Scientist: The target is a serine hydrolase domain-containing protein from Rhabditida, with this sequence: MAKDPADSKEKKLLKILCLHGYRQNGTVFREKTGAFRKALKKHAVFDFVDAPHVPVVPAQSNGESSSGAKDDKYTPRAWWFSKAQKTFSSWDETEIAEGFEFSVRDVLQYIKENGPYDGIMGFSQGACMTHLLATMNKKSTAGAENTEKLFKFVIIVAGFKSLSLVHNDQNTVFISNLPSLHIYGTGDEIVPNWKSQKLSEMYTAPGAKIVVHEGGHCVPPISKIKSDVISFLESVAI

The starting minibinder is: SEEERATRRQMRELLRELKRLAKENPEQAEQLREAYRLLKRAFDAGRNDATTEELINQAQYAIREARRAARR

Computed backbone of the complex, before any changes:
């Protein structure tokens, strides 16, 4: 009775690593989630990492200097490419996932250096990257090598399954050991809600939660989903 | 520009094909109509941005899926 663990829950801040979308970066993603993070400041702290690859921008950046690789604050980034010309689309049926293995190693190294993290949150391509990281438990030896020790839950925003044959085996893996929160919008014109729903069906762990909103391709305004997100975070904060 | 005109011709042809295949493929019709609706809205608005590129990709995907299903 008097041994209610509520005190430890109320004081535990979850540490969440955030993986941005295609042609975003950590700085952009941090800026786009300001209100989201502010509303959750009693529950979690958020860290942001840049994907290592720079995509080709099809409509030249209107004469602005690409600034070379040294000005990384707003440089568009990608986790992998689905085409040889260093671009990506979630609709590309392909044999290519250029740069994917490098991105996996880069994220794992980042977690070693800056962790531990309680969870990973990904948006769009970053959500797909988050899912692919989650599937790696199947490929680990019985010792639970990287993913079991690296995070305990995922938040997947506008997620989808990769259409690359490189990821084909991973796309058949049901994830039964990882709590998950899935957030996606009925107005999403980039990743239709059925793609996100199809991905969510791979998660069978107790405590999986789906939040559907009426907005587009974004992390939605926190006011619309705040109680659902907090409820999930409280459920994984043990 | 010539690139813009080429893109709009492509969109027009995709819209035609989506409509035709939706009539011919009841099991795929929902996906084809969704792609049609989204691409049509972008076309009517004169859009040619990054979102429109993805809508073109979606349309092409839906057409490929419908053709594969019809061959089964």
């Amino acid at each position: 009775m008097a041994k209610d663990p509520a005190d430890s829950k109320e004081k535990k801040l979850l540490k969440i690593l955030c993986l941005h979308g295609y042609r975003q970066n950590g700085t952009v993603f941090r800026e786009k989630t300001g209100a989201f993070r502010k509303a959750l400041k009693k529950h979690a702290v958020f860290d942001f990492v840049d994907a290592p690859h720079v995509p080709v921008v099809p409509a030249q950046s209107n004469g602005e200097s690409s600034s070379g690789a040294k000005d990384d604050k707003y440089t568009p980034r990608a986790w992998w490419f689905s085409k040889a010309q260093k671009t990506f689309s979630s609709w590309d049926e392909t044999e290519i996932a250029e740069g994917f293995e490098f991105s996996v190693r880069d994220v794992l190294q980042y977690i070693k250096e800056n962790g531990p993290y309680d969870g990973i949150m990904g948006f769009s391509q970053g959500a797909c990257m988050t899912h692919l990281l989650a599937t790696m438990n199947k490929k680990s030896t019985a010792g639970a090598e990287n993913t079991e020790k690296l995070f305990k839950f995922v938040i997947i925003v506008a997620g989808f399954k990769s259409l690359s044959l490189v990821h084909n085996d991973q796309n058949t893996v049901f994830i039964s050991n990882l709590p998950s929160l899935h957030i996606y919008g009925t107005g999403d014109e980039i990743v239709p809600n059925w793609k996100s729903q199809k991905l969510s069906e791979m998660y069978t762990a107790p405590g999986a939660k789906i939040v559907v909103h009426e907005g587009g391709h974004c992390v939605p305004p926190i006011s619309k989903i705040k109680s659902d997100v907090i409820s999930f975070l409280e459920s994984v904060a043990i | 520009s010539e690139e813009e005109r080429a893109t709009r011709r492509q969109m027009r042809e995709l819209l035609r094909e989506l409509k035709r295949l939706a009539k011919e493929n009841p099991e795929q019709a929902e996906q084809l109509r969704e792609a049609y609706r989204l691409l049509k809205r972008a076309f009517d608005a004169g859009r040619n941005d990054a979102t429109t590129e993805e809508l073109i990709n979606q349309a092409q995907y839906a057409i490929r899926e419908a053709r594969r299903a019809a061959r089964r």

Colleague: All structures and outcomes here are computed predictions, and none is confirmed by experiment.

Scientist: Binder Tyr61, on helix 3, rests against target Trp91, Glu93 and Leu163. Is p.Tyr61Trp predicted to impair binding?

Colleague: No; predicted binding is about the same, so the starting design remains our reference, the best design so far. Tryptophan keeps target Trp91 and Glu93 and trades Leu163 for Trp194, suggesting that either aromatic ring can cover this patch.

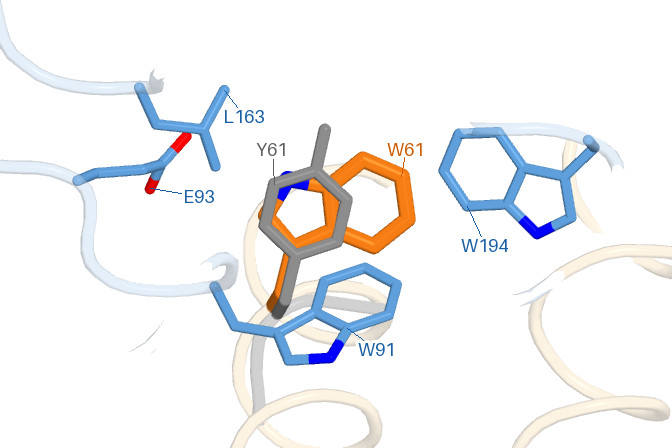
The p.Tyr61Trp site, with the old side chain gray, the new one orange, and target Trp91, Glu93, Leu163 and Trp194 blue. In every panel, a dashed line is a polar contact in that particular model; the text goes by what most predictions agree on, which may be fewer bonds.

Scientist: Binder Arg5, on helix 1, has no steady partner, while Gln58 and Tyr61 on helix 3 both lie against target Trp91. Is the variant with p.Arg5Glu, p.Gln58Glu and p.Tyr61Phe a poorer predicted binder than the reference?

Colleague: Yes, far poorer in the prediction, and it is dropped. It cannot be placed reliably on the target, so there are no contacts to interpret. Added negative charge may suit this acidic site badly, but no substitution can be singled out.

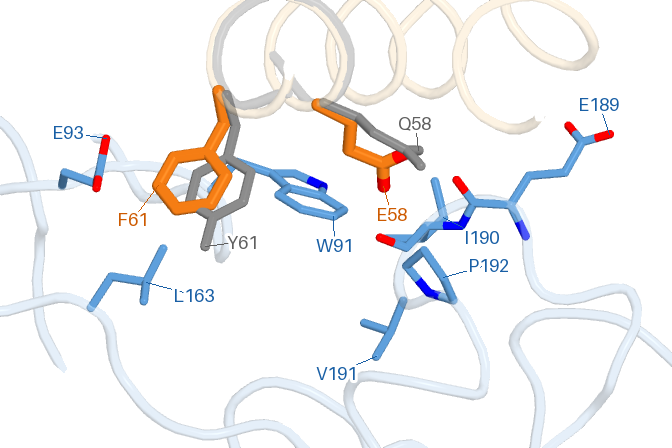
The p.Tyr61Phe and p.Gln58Glu substitutions, overlaid on the earlier pose, with target Trp91, Glu93, Leu163, Glu189, Ile190, Val191 and Pro192.

Scientist: Binder Leu38, on helix 2, touches target Glu189. On helix 3, binder Glu53 has no steady contact, and Asn57 hydrogen-bonds to target Ser89 and leans on Trp91. Might a variant with p.Leu38Phe, p.Glu53Asp and p.Asn57Gly be expected to bind more poorly?

Colleague: Yes, much poorer binding is expected, and the reference stands. Binder Phe38 still meets target Glu189, but Asp53 only grazes target Pro58, and Gly57 hardly reaches target Trp91. Binder Arg47 also loses its salt bridge to target Glu189. Losing the asparagine's hydrogen bond may contribute.

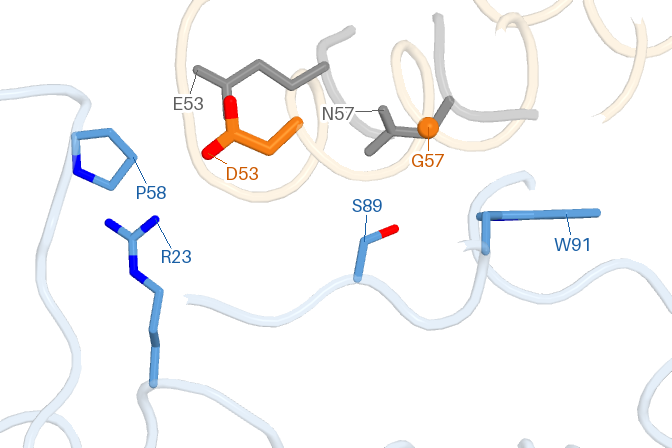
The p.Asn57Gly and p.Glu53Asp sites with target Arg23, Pro58, Ser89 and Trp91.

Scientist: Returning to binder Leu38, which lies against target Glu189, does p.Leu38Arg impair modelled binding?

Colleague: No, it improves modelled binding, and this variant becomes the reference. Arg38 hydrogen-bonds to the backbone of target Asp188, and binder Thr51 gains contact with target Glu189. A long, positive hydrogen-bond donor probably suits this acidic stretch better than a hydrophobic side chain.

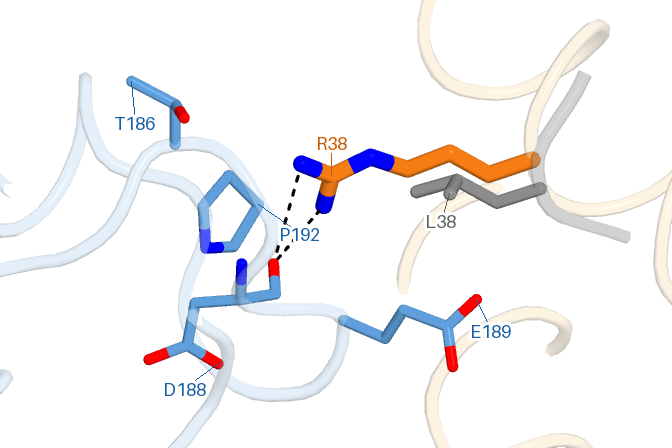
The p.Leu38Arg site with target Thr186, Asp188, Glu189 and Pro192.

Scientist: Binder Asn57 still engages target Ser89 and Trp91. Is the variant with p.Asn57Gly alone a poorer predicted binder than the new reference?

Colleague: Yes, a far poorer predicted binder, so Asn57 stays. Glycine has no side chain and only brushes those residues. The binder shifts, bringing its Ala50 and Glu53 to target Arg23 and its Arg38 against target Glu189. It loses the hydrogen bonds from Glu34 to target Trp194 and from Arg38 to target Asp188, along with the Arg47 salt bridge. The gains apparently fail to cover the losses.

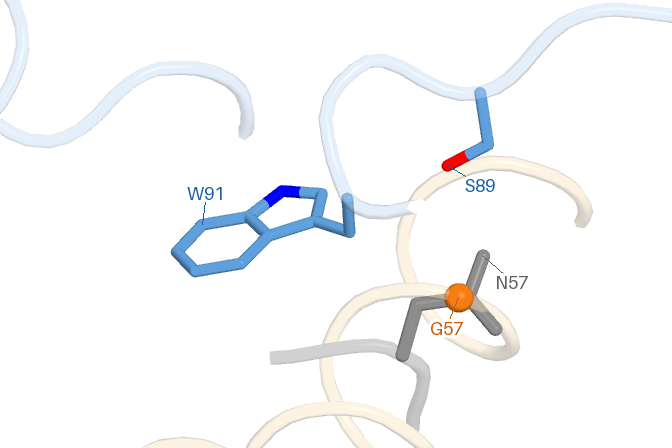
The p.Asn57Gly site with target Ser89 and Trp91.

Scientist: Binder Glu34, on helix 2, bonds to target Trp194, Asn57 to target Ser89, and Arg64, on helix 3, forms a salt bridge with target Glu93. Might p.Glu34Phe, p.Asn57Tyr and p.Arg64Asp together be expected to weaken binding?

Colleague: Yes, far weaker binding is expected, and none is kept. No dependable bound arrangement emerges. Placing an acid where arginine pairs with target Glu93 could cause repulsion, though either new ring could also be responsible.

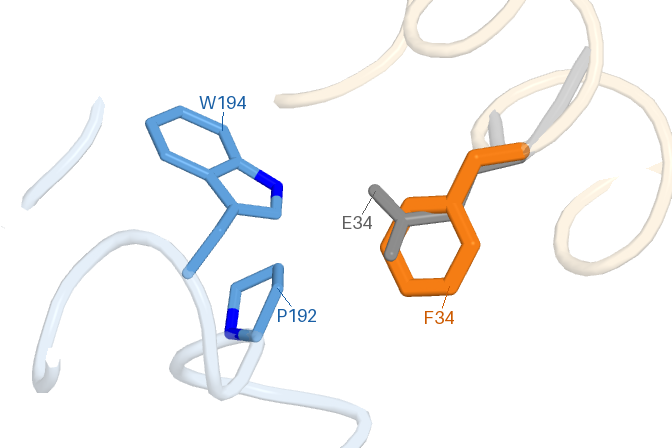
The p.Glu34Phe substitution, overlaid on the earlier pose, with target Pro192 and Trp194.

Scientist: Binder Glu34, Arg38 and Arg64 engage target Trp194, Asp188 and Glu93, respectively. Do p.Glu34Lys, p.Arg38Lys and p.Arg64Lys together impair predicted binding?

Colleague: Yes, predicted binding is impaired, and the reference is unchanged. Lys34 finds no steady partner, while Lys38 and Lys64 only skim target Glu189 and Glu93. The binder moves: its Glu53 pairs with target Arg23 and its Asn57 leaves target Trp91 and bonds to Lys83, while its Arg47 and Thr51 lose target Glu189. Positive charge alone may not replace arginine's broad hydrogen-bonding group, but the charge reversal at 34 confounds that reading.

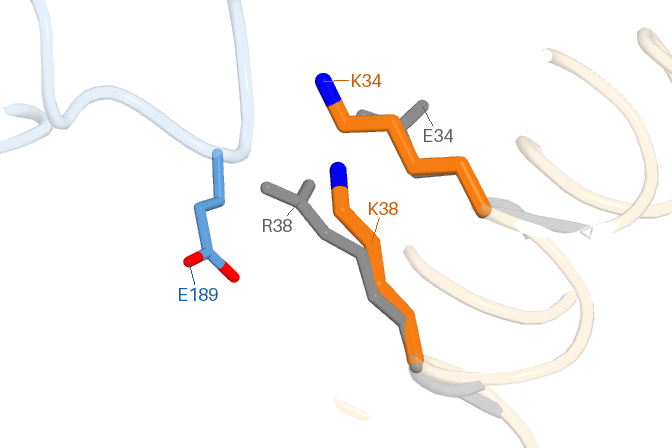
The p.Arg38Lys and p.Glu34Lys sites with target Glu189, the old binder overlaid on the new pose.

Scientist: What about threonine in place of binder Asn57, the partner of target Ser89 and Trp91? Is the p.Asn57Thr variant a poorer modelled binder?

Colleague: Yes, much poorer as modelled, and it is set aside. Threonine touches target Ser89, Trp91 and Asp92 but lacks the hydrogen bond to Ser89. Binder Arg38 and Gln58 gain contacts with target Glu189, and Glu54 with target Ser89, yet the bonds to target Trp194 and Asp188 and binder Arg47's salt bridge disappear. The extra packing seems a poor exchange for those polar links.

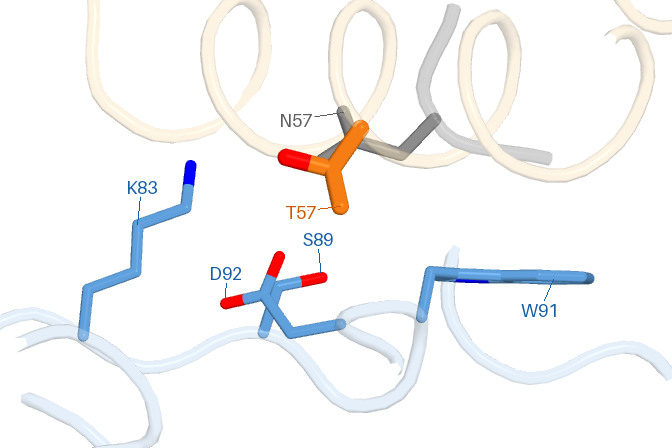
The p.Asn57Thr site with target Lys83, Ser89, Trp91 and Asp92.

Scientist: Binder Arg47 reaches from a loop to pair with target Glu189. Might the p.Arg47Asp variant be expected to bind more poorly?

Colleague: Yes, poorer binding is expected, so Arg47 stays. Aspartate makes no lasting contact, and binder Thr51 loses target Glu189, although Glu54 settles against target Ser89. The likely cost is replacing an attraction with a like charge.

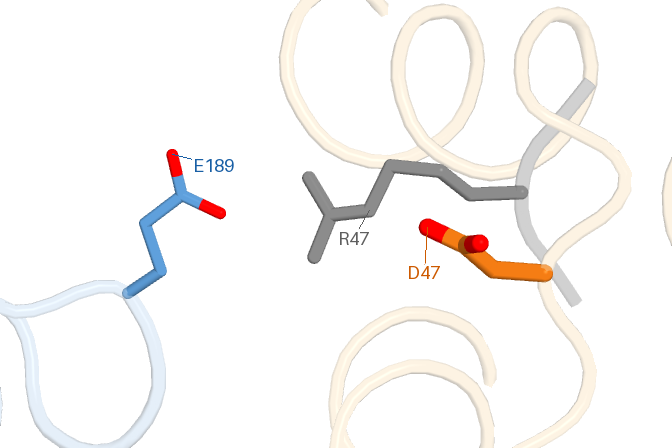
The p.Arg47Asp site with target Glu189.

Scientist: Binder Glu53 has no steady target contact in the reference. Does p.Glu53Asp alone impair computed binding?

Colleague: No; computed binding is left essentially intact, and the reference keeps Glu53. The shorter acid also lacks a partner, which probably explains why little changes.

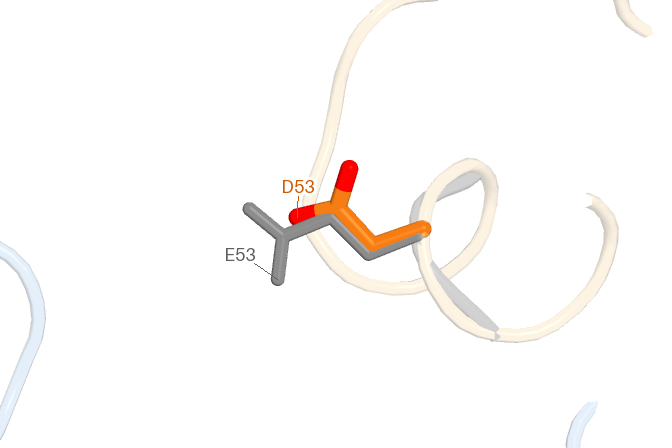
The p.Glu53Asp site, with no target residue near enough to draw.

Scientist: Binder Glu34 bonds to target Trp194. On helix 3, binder Glu54 hydrogen-bonds to target Ser89 and touches Ile190, while binder Glu65 sits near the like charge of target Glu93. Is the variant with p.Glu34Tyr, p.Glu54His and p.Glu65Tyr a poorer predicted binder?

Colleague: Yes, it is predicted to be far poorer, and is discarded. Its placement is too uncertain to read contacts from. Any relief of repulsion at 65 may be outweighed by disturbing the hydrogen bonds at 34 and 54.

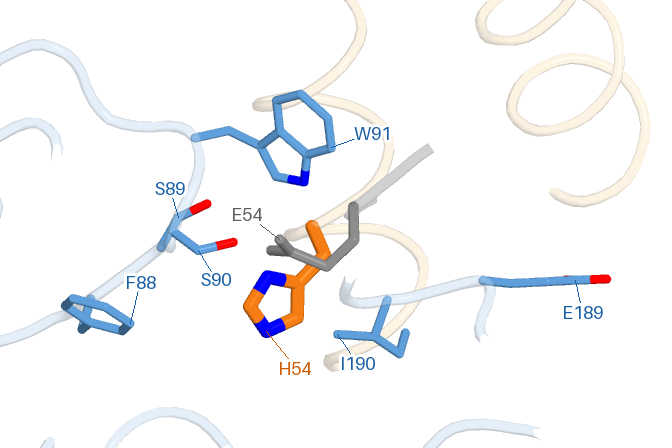
The p.Glu54His site with target Phe88, Ser89, Ser90, Trp91, Glu189 and Ile190.

Scientist: Binder Gly46 lies in a loop without a steady target contact. Might the p.Gly46Ala variant be expected to bind more poorly?

Colleague: No; predicted binding is similar, and the reference keeps glycine. Alanine makes no steady contact either, so the loop appears simply to tolerate a methyl group.

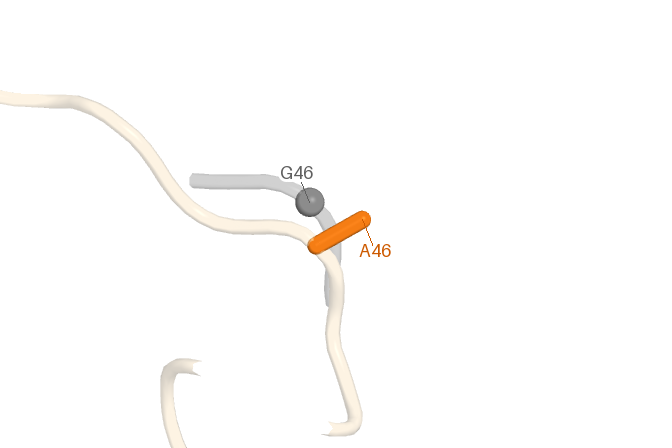
The p.Gly46Ala site, with no target residue near enough to draw.

Scientist: Binder Gly46 and Glu53 lack partners, and Asn57 holds target Ser89 and Trp91. Does combining p.Gly46Ala, p.Glu53Asp and p.Asn57Gly impair predicted binding?

Colleague: No, it improves predicted binding, and all three join Arg38 in a new reference. The binder repositions so that Asp53 lies against target Tyr22, hydrogen-bonds to it and forms a salt bridge with target Arg23. Gly57 lightly touches target Lys83, Ser89, Trp91 and Asp92, while Ala46 still has no partner. Binder Arg37 and Arg38 now form salt bridges with target Glu189 in place of Arg47, and the hydrogen bonds to target Trp194 and Asp188 go.

Scientist: How does that fit with the single substitutions?

Colleague: Their effects depend on one another: alone, two are neutral and p.Asn57Gly is very damaging. Perhaps glycine makes room for a position in which the shorter acid fits against target Tyr22 and Arg23. Yet Asp53 and Gly57 fare badly alongside Phe38 and Gly46, so binder Arg38, Ala46 or both seem to matter too. The contacts do not explain any role for Ala46.

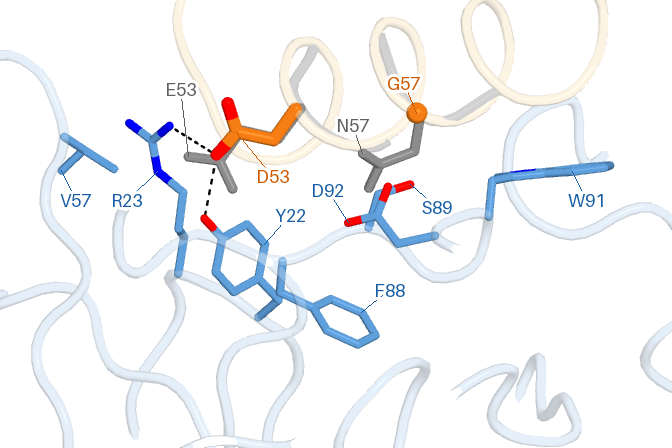
The p.Glu53Asp and p.Asn57Gly sites, the old binder overlaid on the new pose, with target Tyr22, Arg23, Val57, Phe88, Ser89, Trp91 and Asp92.

Scientist: Binder loop residue Asn48 now touches target Pro58 and bonds through its backbone to target Arg23. Binder Phe43 on helix 2 and Ala62 on helix 3 have no steady contacts. Is the variant with p.Phe43Tyr, p.Asn48Phe and p.Ala62Val a poorer modelled binder?

Colleague: Yes, far poorer as modelled, so the reference holds. Phe48 keeps target Pro58 but loses the backbone bond, and Tyr43 and Val62 gain no partners. Binder Glu54 loses its backbone bond to target Ser89, and Gln60 its bond to target Lys83. The added bulk may distort the loop or the packing between helices, but the cause is not isolated.

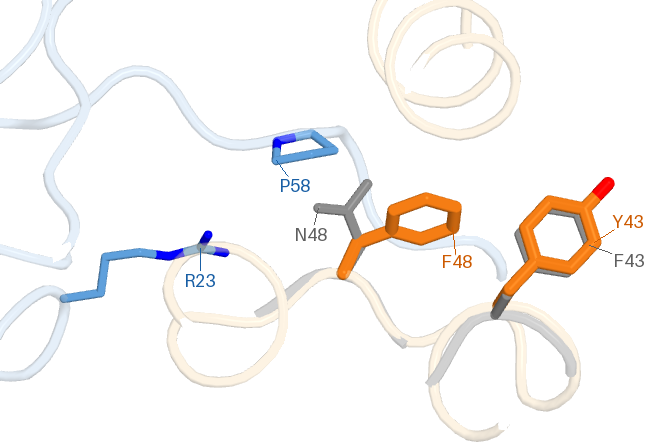
The p.Asn48Phe and p.Phe43Tyr sites with target Arg23 and Pro58.

Scientist: On helix 3, binder Ala50 nestles against target Tyr22 and Arg23, Glu54 bonds to target Ser89 and Ser90 and touches Ile190, and Gln60 bonds to target Lys83. Might p.Ala50Val, p.Glu54His and p.Gln60Asn together be expected to weaken binding?

Colleague: Yes, much weaker binding is expected, and they are not kept. Val50 scarcely reaches target Arg23, His54 touches target Ser89 and Ile190 without hydrogen bonds, and Asn60 has no steady partner. The binder shifts, and its Arg38 regains target Asp188, but its Arg37 and Arg38 salt bridges and Asn48 backbone bond are lost. Crowding at 50, lost bonds at 54 and shorter reach at 60 could each contribute.

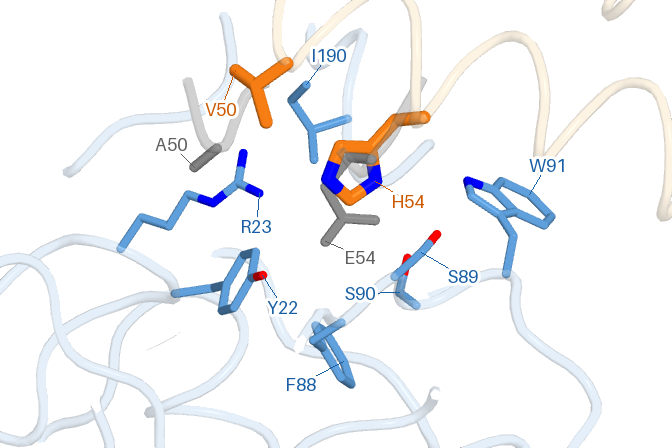
The p.Glu54His and p.Ala50Val sites with target Tyr22, Arg23, Phe88, Ser89, Ser90, Trp91 and Ile190.

Scientist: Which design is best overall?

Colleague: The one carrying p.Leu38Arg, p.Gly46Ala, p.Glu53Asp and p.Asn57Gly. Its interface is confidently modelled, and it is predicted to bind far better than the start. Its sequence is: SEEERATRRQMRELLRELKRLAKENPEQAEQLREAYRRLKRAFDAARNDATTDELIGQAQYAIREARRAARR

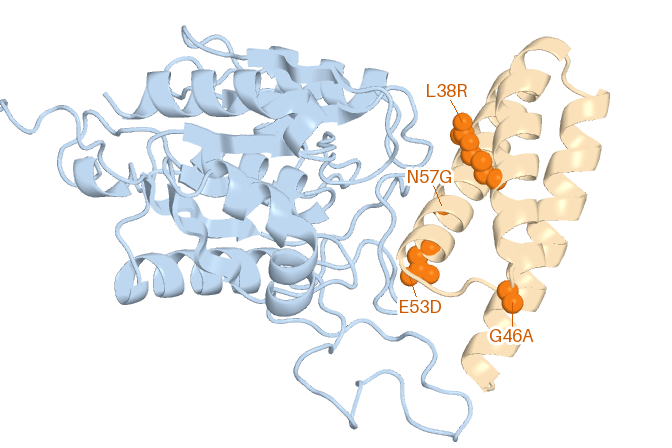
The whole final complex, with the target pale blue, the binder pale orange and side chains that differ from the start as orange spheres.

Scientist: What does this target want from a binder?

Colleague: The predictions favor arginines facing its acids: binder positions 37, 38 and 41 at target Glu189, and 64 and 68 at target Glu93. Of these, only Arg38 shows its benefit in isolation. They accept tyrosine or tryptophan at binder position 61, against target Trp91. They also favor binder Asp53 at target Tyr22 and Arg23, as part of a set with Gly57, Ala46 and Arg38. Binder Asn48, a small Ala50 and the hydrogen-bonding Glu54, Gln58 and Gln60 look worth keeping, although that evidence comes from combined substitutions.

The predictions argue against aspartate at binder position 47, and against threonine or an unaccompanied glycine at 57. They also disfavor combinations that add acids near the target's acidic patches or exchange polar interface residues for bulky rings.